Designing a nanobody against a putative acyl carrier protein from Termititenax

The target is a putative acyl carrier protein from Termititenax, with this sequence: MSIKETIQKTIKEHFAAFYKKPLAPGDNLFAQGVLDSMGIVGLITYLEEKLQAVIEPEDITEENFATIETIAALVQKKIK

The starting design is a 116-residue nanobody: QVQLQESGGGLVQAGGSLRLSCVASGRISSDNVMVWFRQAPGKERKFVAAIQGDRTYFAESVKGRFTISRDNAKNTVHLQMNSLKPEDTAVYYCHSFNLKLDDNYWGKGTQVTVSS

Backbone model:
Amino acid sequence: MSIKETIQKTIKEHFAAFYKKPLAPGDNLFAQGVLDSMGIVGLITYLEEKLQAVIEPEDITEENFATIETIAALVQKKIK
Amino acid sequence: QVQLQESGGGLVQAGGSLRLSCVASGRISSDNVMVWFRQAPGKERKFVAAIQGDRTYFAESVKGRFTISRDNAKNTVHLQMNSLKPEDTAVYYCHSFNLKLDDNYWGKGTQVTVSS
Repeated sequence: MSIKETIQKTIKEHFAAFYKKPLAPGDNLFAQGVLDSMGIVGLITYLEEKLQAVIEPEDITEENFATIETIAALVQKKIK
Repeated sequence: QVQLQESGGGLVQAGGSLRLSCVASGRISSDNVMVWFRQAPGKERKFVAAIQGDRTYFAESVKGRFTISRDNAKNTVHLQMNSLKPEDTAVYYCHSFNLKLDDNYWGKGTQVTVSS
């Protein structure tokens, strides 16, 4: 499994804990009601713990958190 | 442009307490998330605690030891830090964001040093 696929799977597992409908990697998480501003805070903590990806405050934008794909891209930039 | 200003930092012995304040220079929507981050020497800034309305969230490393409150009338957020550990040593930054309003405001940080 590629690094990108592993990151997307980990992100999907976070949402699966509280959102039981199917989510495609390109689905808009805000429009679907999956994620709101406070939900981003919970996701940041999860990403740091599970993937060692430290999300800095400047990274908190609608564009970066809109989809599983954009979140995964951000995470990939943060891990080494 | 709203500006945030942190205060209340200082030097404290392990097991002690500090209360940080973050004051906004102007009005911030009650729907904005108010967030504390911290940055230890040589590390990235990491999430500590957040409040939006009556909702709060804490990093696992501080859960049960820190509390957060907000006074909208005074445009102020407080972080009460109890049972402090040397690992809590960092510069603490206040942040406010609201993705719907495109709000993104920052503080300059306040130093907290916990000696063993």

All structures and binding effects here are computed predictions, not measurements. Residues are numbered sequentially along each chain, not by an antibody scheme.

The nanobody lies against the target with both loops and framework. V33 in CDR1, together with CDR2, covers the helix carrying target S37, M38 and V41, and binder R55 forms a salt bridge with target D36. In CDR3, F97 and L99 reach a largely nonpolar patch including target F30, I40 and I60. Framework residues gather around target P57, while binder R45 and K46 pair with target E58 and E48.

1. The first step changes R to V at position 55, H to F at 95 and F to E at 97. R55 touches target D36 and M38, H95 has no stable partner, and F97 rests on target S37, V41 and I60. The variant is predicted to be a weaker binder than the start. F95 reaches target P57 and E97 hydrogen-bonds to target S37, but the salt bridge and the V41 contact disappear. A carboxylate probably suits this nonpolar patch poorly.

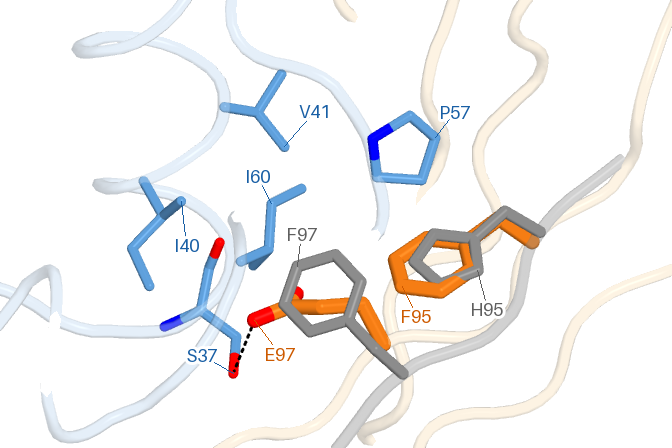
F to E at 97 and H to F at 95 near target S37, V41, P57 and I60, with old side chains gray, new ones orange and target residues blue. Dashes in these pictures mark polar contacts in a single prediction; the text counts only contacts that most of the models share.

2. Next come A to F at position 50 and L to A at 99. A50 faces target M38 and V41, and L99 contacts target F30, I40 and T61. The variant shows much poorer predicted binding. No reliable pose emerges, so we can only suspect crowding at 50, lost packing at 99, or both.

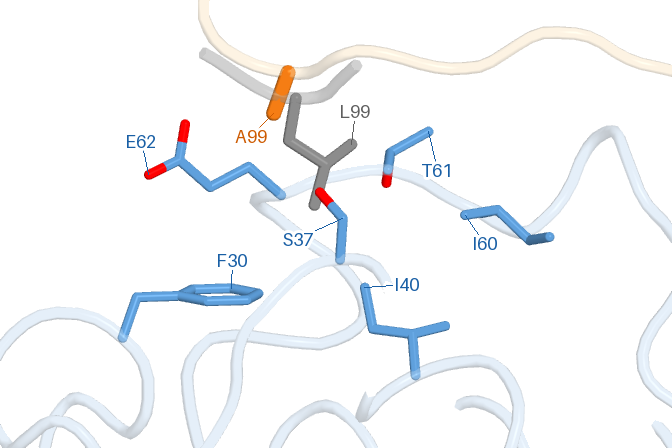
L to A at 99, overlaid on the earlier pose, near target F30, I40 and T61.

3. This step changes V to P at position 33, which touches target S37 and M38, and F to N at 97, beside target S37, V41 and I60. The computed result is a large loss relative to the start. The nanobody cannot be placed with confidence. Proline may distort CDR1, and asparagine offers little of the ring's nonpolar surface.

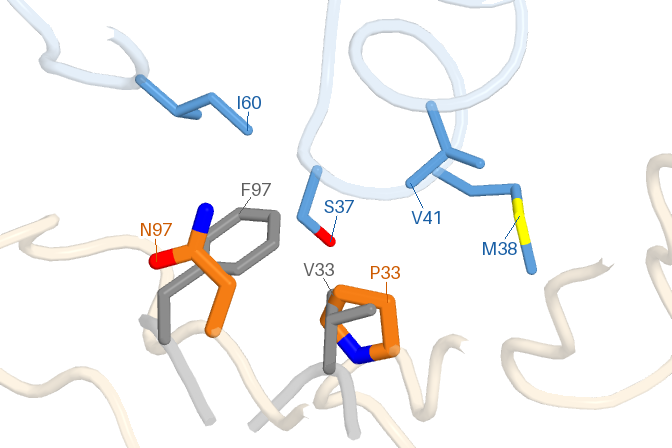
V to P at 33 and F to N at 97 near target S37, M38, V41 and I60.

4. We now take V to Q at position 33, A to M at 50 and T to W at 56. All the old residues lie against target M38, T56 only marginally. In the prediction, the combination seems to hurt binding badly. The pose is again uncertain. Each side chain grows, perhaps beyond the room available along the helix.

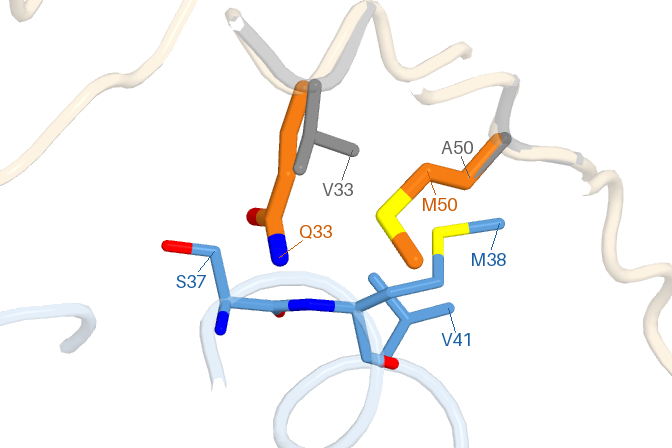
V to Q at 33 and A to M at 50, overlaid on the earlier pose, near target S37, M38 and V41.

5. The substitutions are D to G at position 54 in CDR2 and K to P at 100 in CDR3. Neither old residue has a lasting target contact. Predicted binding goes up, and this becomes the best design so far. G54 stays clear and P100 grazes target E62. Binder Q52 gains a hydrogen bond to target S37, F97 reaches target I40, and L99 trades target I40 and T61 for D36. Glycine and proline may act indirectly, by reshaping their loops.

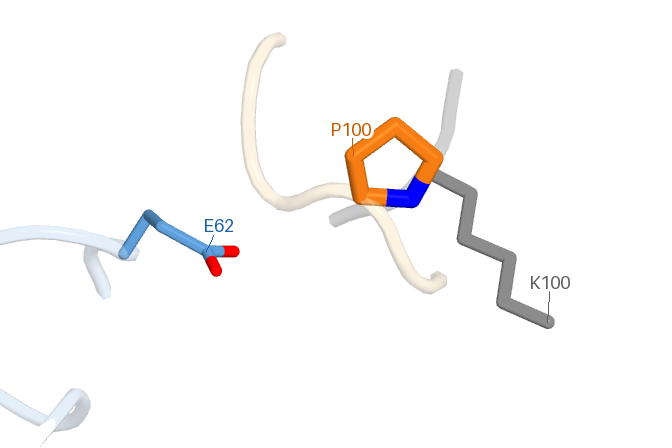
K to P at 100 near target E62.

6. This step changes V to I at position 33, on target S37 and M38, and L to V at 99, on target F30, D36 and S37. The model estimates essentially no change in binding, and the step 5 design stays. Both residues keep their partners, and V99 adds a backbone hydrogen bond to target S37, while binder Q52 loses its contacts. Similar aliphatic side chains appear to be tolerated.

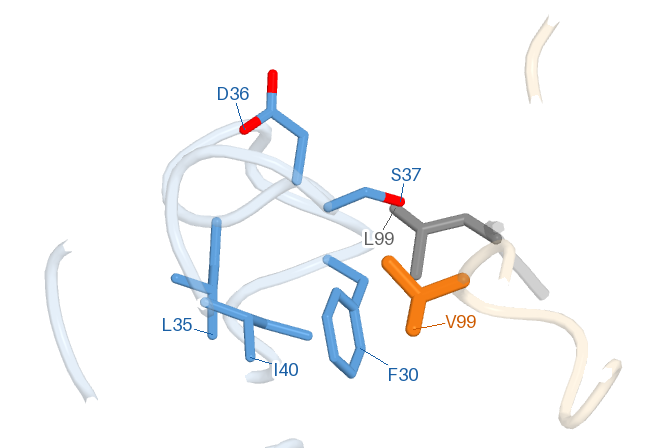
L to V at 99 near target F30, D36 and S37.

7. Next are R to I at position 55, F to L at 97 and P to Y at 100. In this model R55 rests on target M38, F97 on target S37, I40 and I60, and P100 brushes target E62. The variant is predicted to bind more weakly than the best design so far. L97 keeps only I60, I55 scarcely reaches M38, and Y100 adds nothing. Thinner packing is the likely cost.

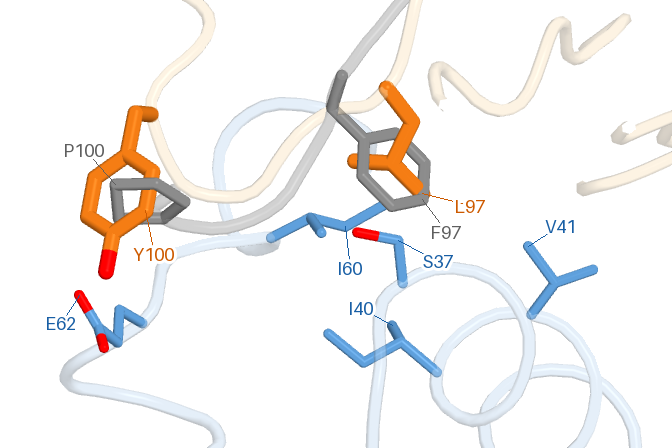
F to L at 97 and P to Y at 100 near target S37, I40, I60 and E62.

8. We change A to S at position 50, against target V41, and F to W at 97, against target S37, I40 and I60. The variant shows far poorer computed binding. S50 still touches V41. W97 exchanges I40 for V41 and hydrogen-bonds to the backbone of target S37, while binder L101 loses target I40 and E62. The larger ring may displace its neighbors, or the serine hydroxyl may be poorly accommodated.

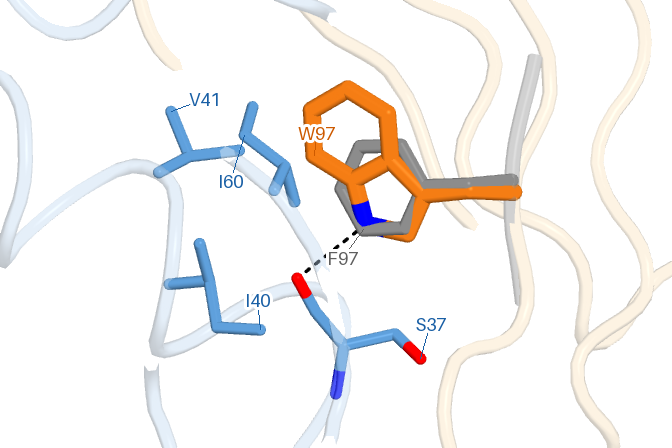
F to W at 97 near target S37, I40, V41 and I60.

9. This step combines V to N at position 33, A to V at 50 and L to Y at 99. V33 contacts target S37 and M38, A50 target V41, and L99 target F30, D36 and S37. The predicted result is a heavy loss against the best design so far. With no trustworthy pose, added polarity at 33 and added bulk at 50 and 99 all remain possible causes.

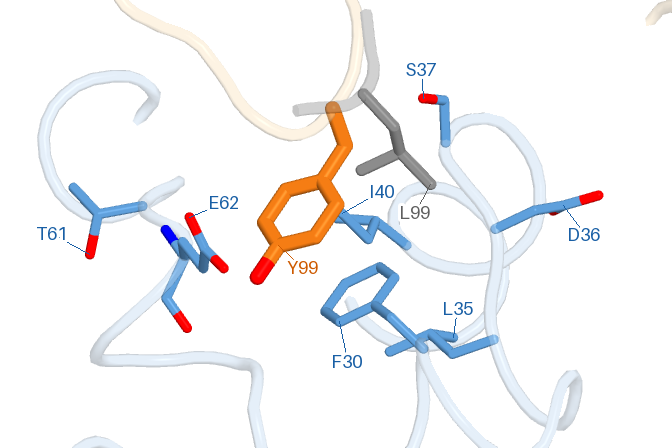
L to Y at 99 near target F30, D36 and S37.

10. The substitutions are A to G at position 50 and Y to E at 57. Both old residues touch target V41, and Y57 also covers target G42. The pair seems to help predicted binding and is carried forward. G50 just brushes target M38, and E57 lies along target M38, V41 and G42. Binder F37 gains target I60, and L99 regains target I40 and a backbone hydrogen bond forms to target S37, although Q52 loses its own. Less bulk may let the helix settle closer, but neither substitution is tested alone.

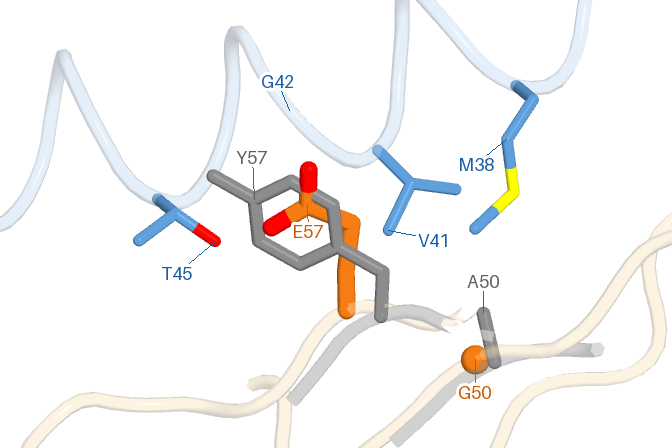
Y to E at 57 and A to G at 50 near target M38, V41 and G42.

11. Next come N to D at position 98 and L to F at 99. Both old residues hydrogen-bond to target S37, and L99 also touches target F30 and I40. Predicted binding goes down. The hydrogen bonds survive and F99 spreads onto target I60, T61 and E62, so the contacts do not explain the loss. A new negative charge near an acidic target may contribute.

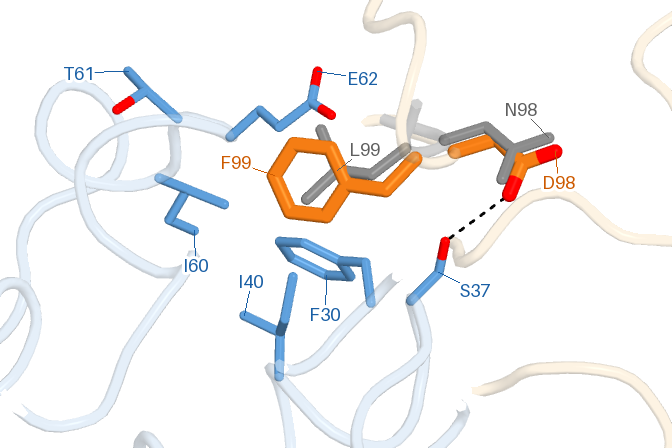
L to F at 99 and N to D at 98 near target F30, S37, I40, I60 and E62.

12. This step changes F to D at position 97, on target S37, V41 and I60, and L to N at 99, on target F30 and I40. The model estimates sharply diminished binding. It finds no dependable pose, plausibly because small polar groups leave the nonpolar patch poorly covered.

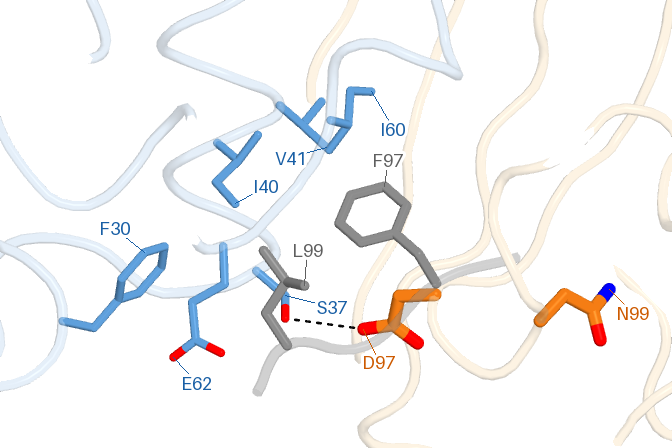
F to D at 97 and L to N at 99 near target F30, I40, V41 and I60.

13. We try Q to Y at position 52, against target M38, and H to W at 95, at the edge of target P57. The variant is predicted to be a much weaker binder. Both rings pack on those same partners, but binder F37 loses target I60 and N98 loses its hydrogen bond to target S37. The extra bulk may shift the whole interface.

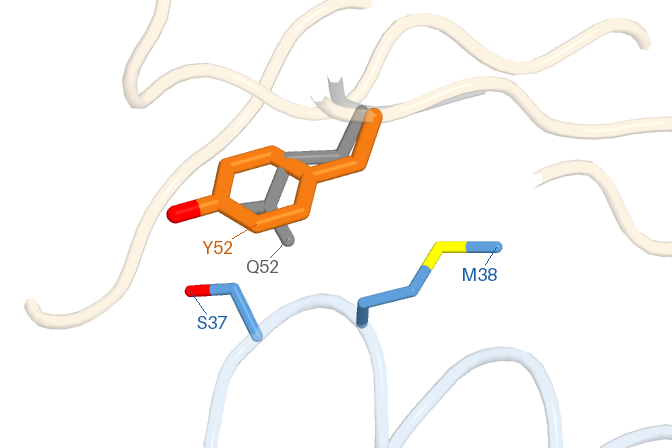
Q to Y at 52 near target S37 and M38.

14. The substitutions are R to A at position 55, P to H at 100 and L to N at 101. R55 pairs with target D36 and touches M38, while the others skim target E62. The variant shows poorer predicted binding. A55 keeps M38 without the salt bridge, and H100 and N101 lose touch with the target. Either loss could matter.

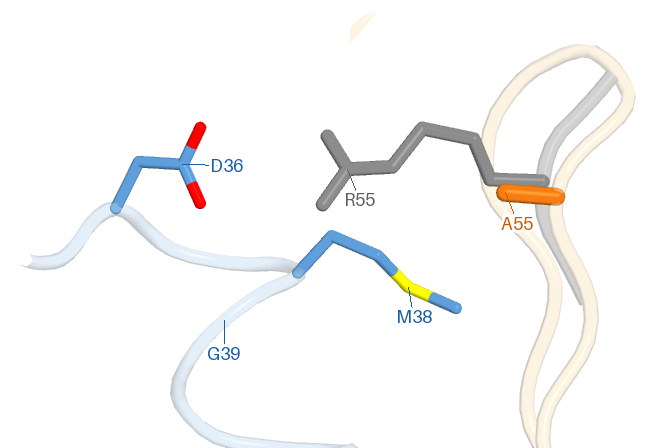
R to A at 55 near target D36 and M38.

15. This step changes H to F at position 95 and P to N at 100, which lightly touch target P57 and E62 respectively. The computed result is parity with the best design so far, so the step 10 design stays. F95 packs against P57, N100 makes no stable contact, and binder N98 loses its hydrogen bond. Small effects may cancel, but proline at 100 does not look essential.

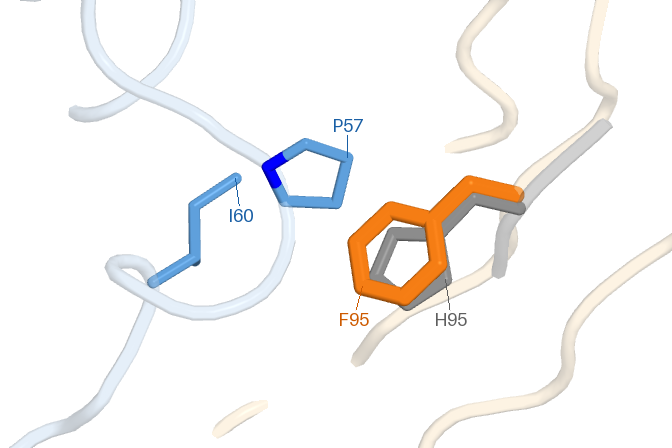
H to F at 95 near target P57 and I60.

16. Next are T to I at position 56, E to L at 57 and N to Q at 104. T56 grazes target M38, E57 lies on target M38, V41 and G42, and N104 has no steady partner. The set seems to help binding in the model and becomes the best design so far. I56 remains peripheral, L57 covers M38 and V41, and Q104 hydrogen-bonds to the backbone of target I60. Binder R45 and Q52 gain hydrogen bonds to target E56 and S37, though some contacts elsewhere lapse. Leucine plausibly suits the nonpolar helix face, and glutamine reaches farther than asparagine, but their contributions cannot be separated.

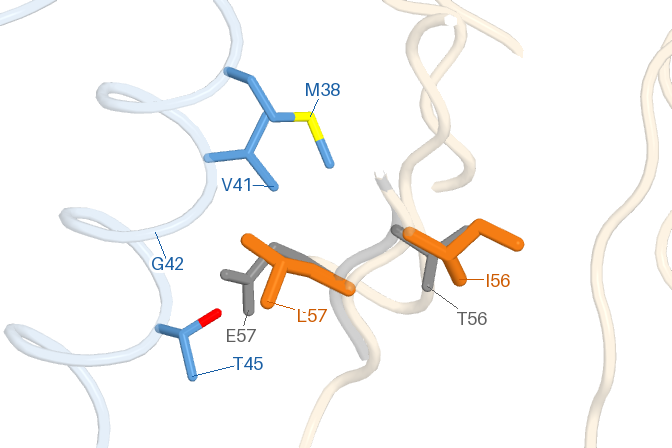
E to L at 57 and T to I at 56 near target M38, V41 and G42.

17. We change F to L at position 58, which brushes target T45, and L to R at 99, on target F30, D36 and S37. Predicted binding goes down. L58 loses contact. R99 keeps F30, bonds to S37 through the backbone and forms a salt bridge with target E62, while binder Q52 loses its hydrogen bond. The new charge pair apparently does not offset the losses.

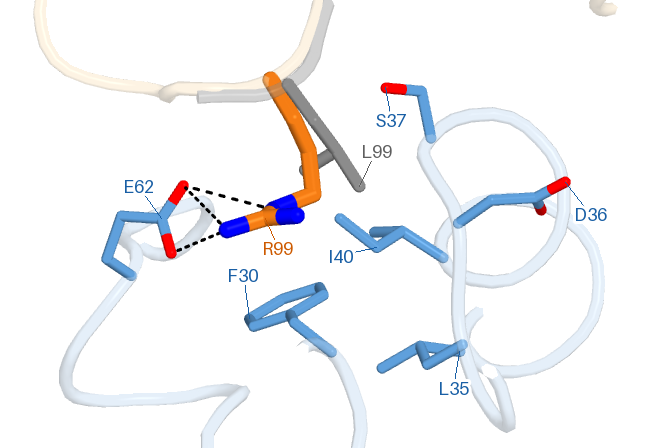
L to R at 99 near target F30, D36, S37 and E62.

The best design overall comes from step 16, carrying G50, G54, I56, L57, P100 and Q104. It is predicted to bind far better than the start, with a confidently modelled interface. Its sequence is: QVQLQESGGGLVQAGGSLRLSCVASGRISSDNVMVWFRQAPGKERKFVAGIQGGRILFAESVKGRFTISRDNAKNTVHLQMNSLKPEDTAVYYCHSFNLPLDDQYWGKGTQVTVSS

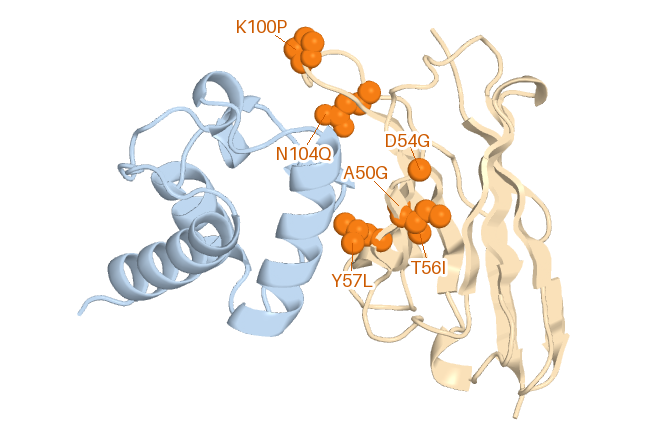
The final complex, with the target pale blue, the binder pale orange and side chains that differ from the start as orange spheres.

The predictions favor close nonpolar cover of target M38, V41, F30, I40 and I60. On the binder, that means phenylalanine at 97, leucine or valine at 99, valine or isoleucine at 33, a very small residue at 50 and leucine at 57. Around this core they favor arginine at 55 facing target D36, and hydrogen bonds from binder Q52 and N98 to target S37 and from Q104 to the backbone of target I60. Framework F37, R45, K46, F47 and W106 complete the interface, but are never varied.

The predictions disfavor polar or charged replacements at 33, 97 and 99, enlargement at 50, tryptophan at 97, bulky rings at 52 and 95 together, and loss of R55. Since every step combines substitutions, these preferences are inferred from recurring patterns rather than isolated tests.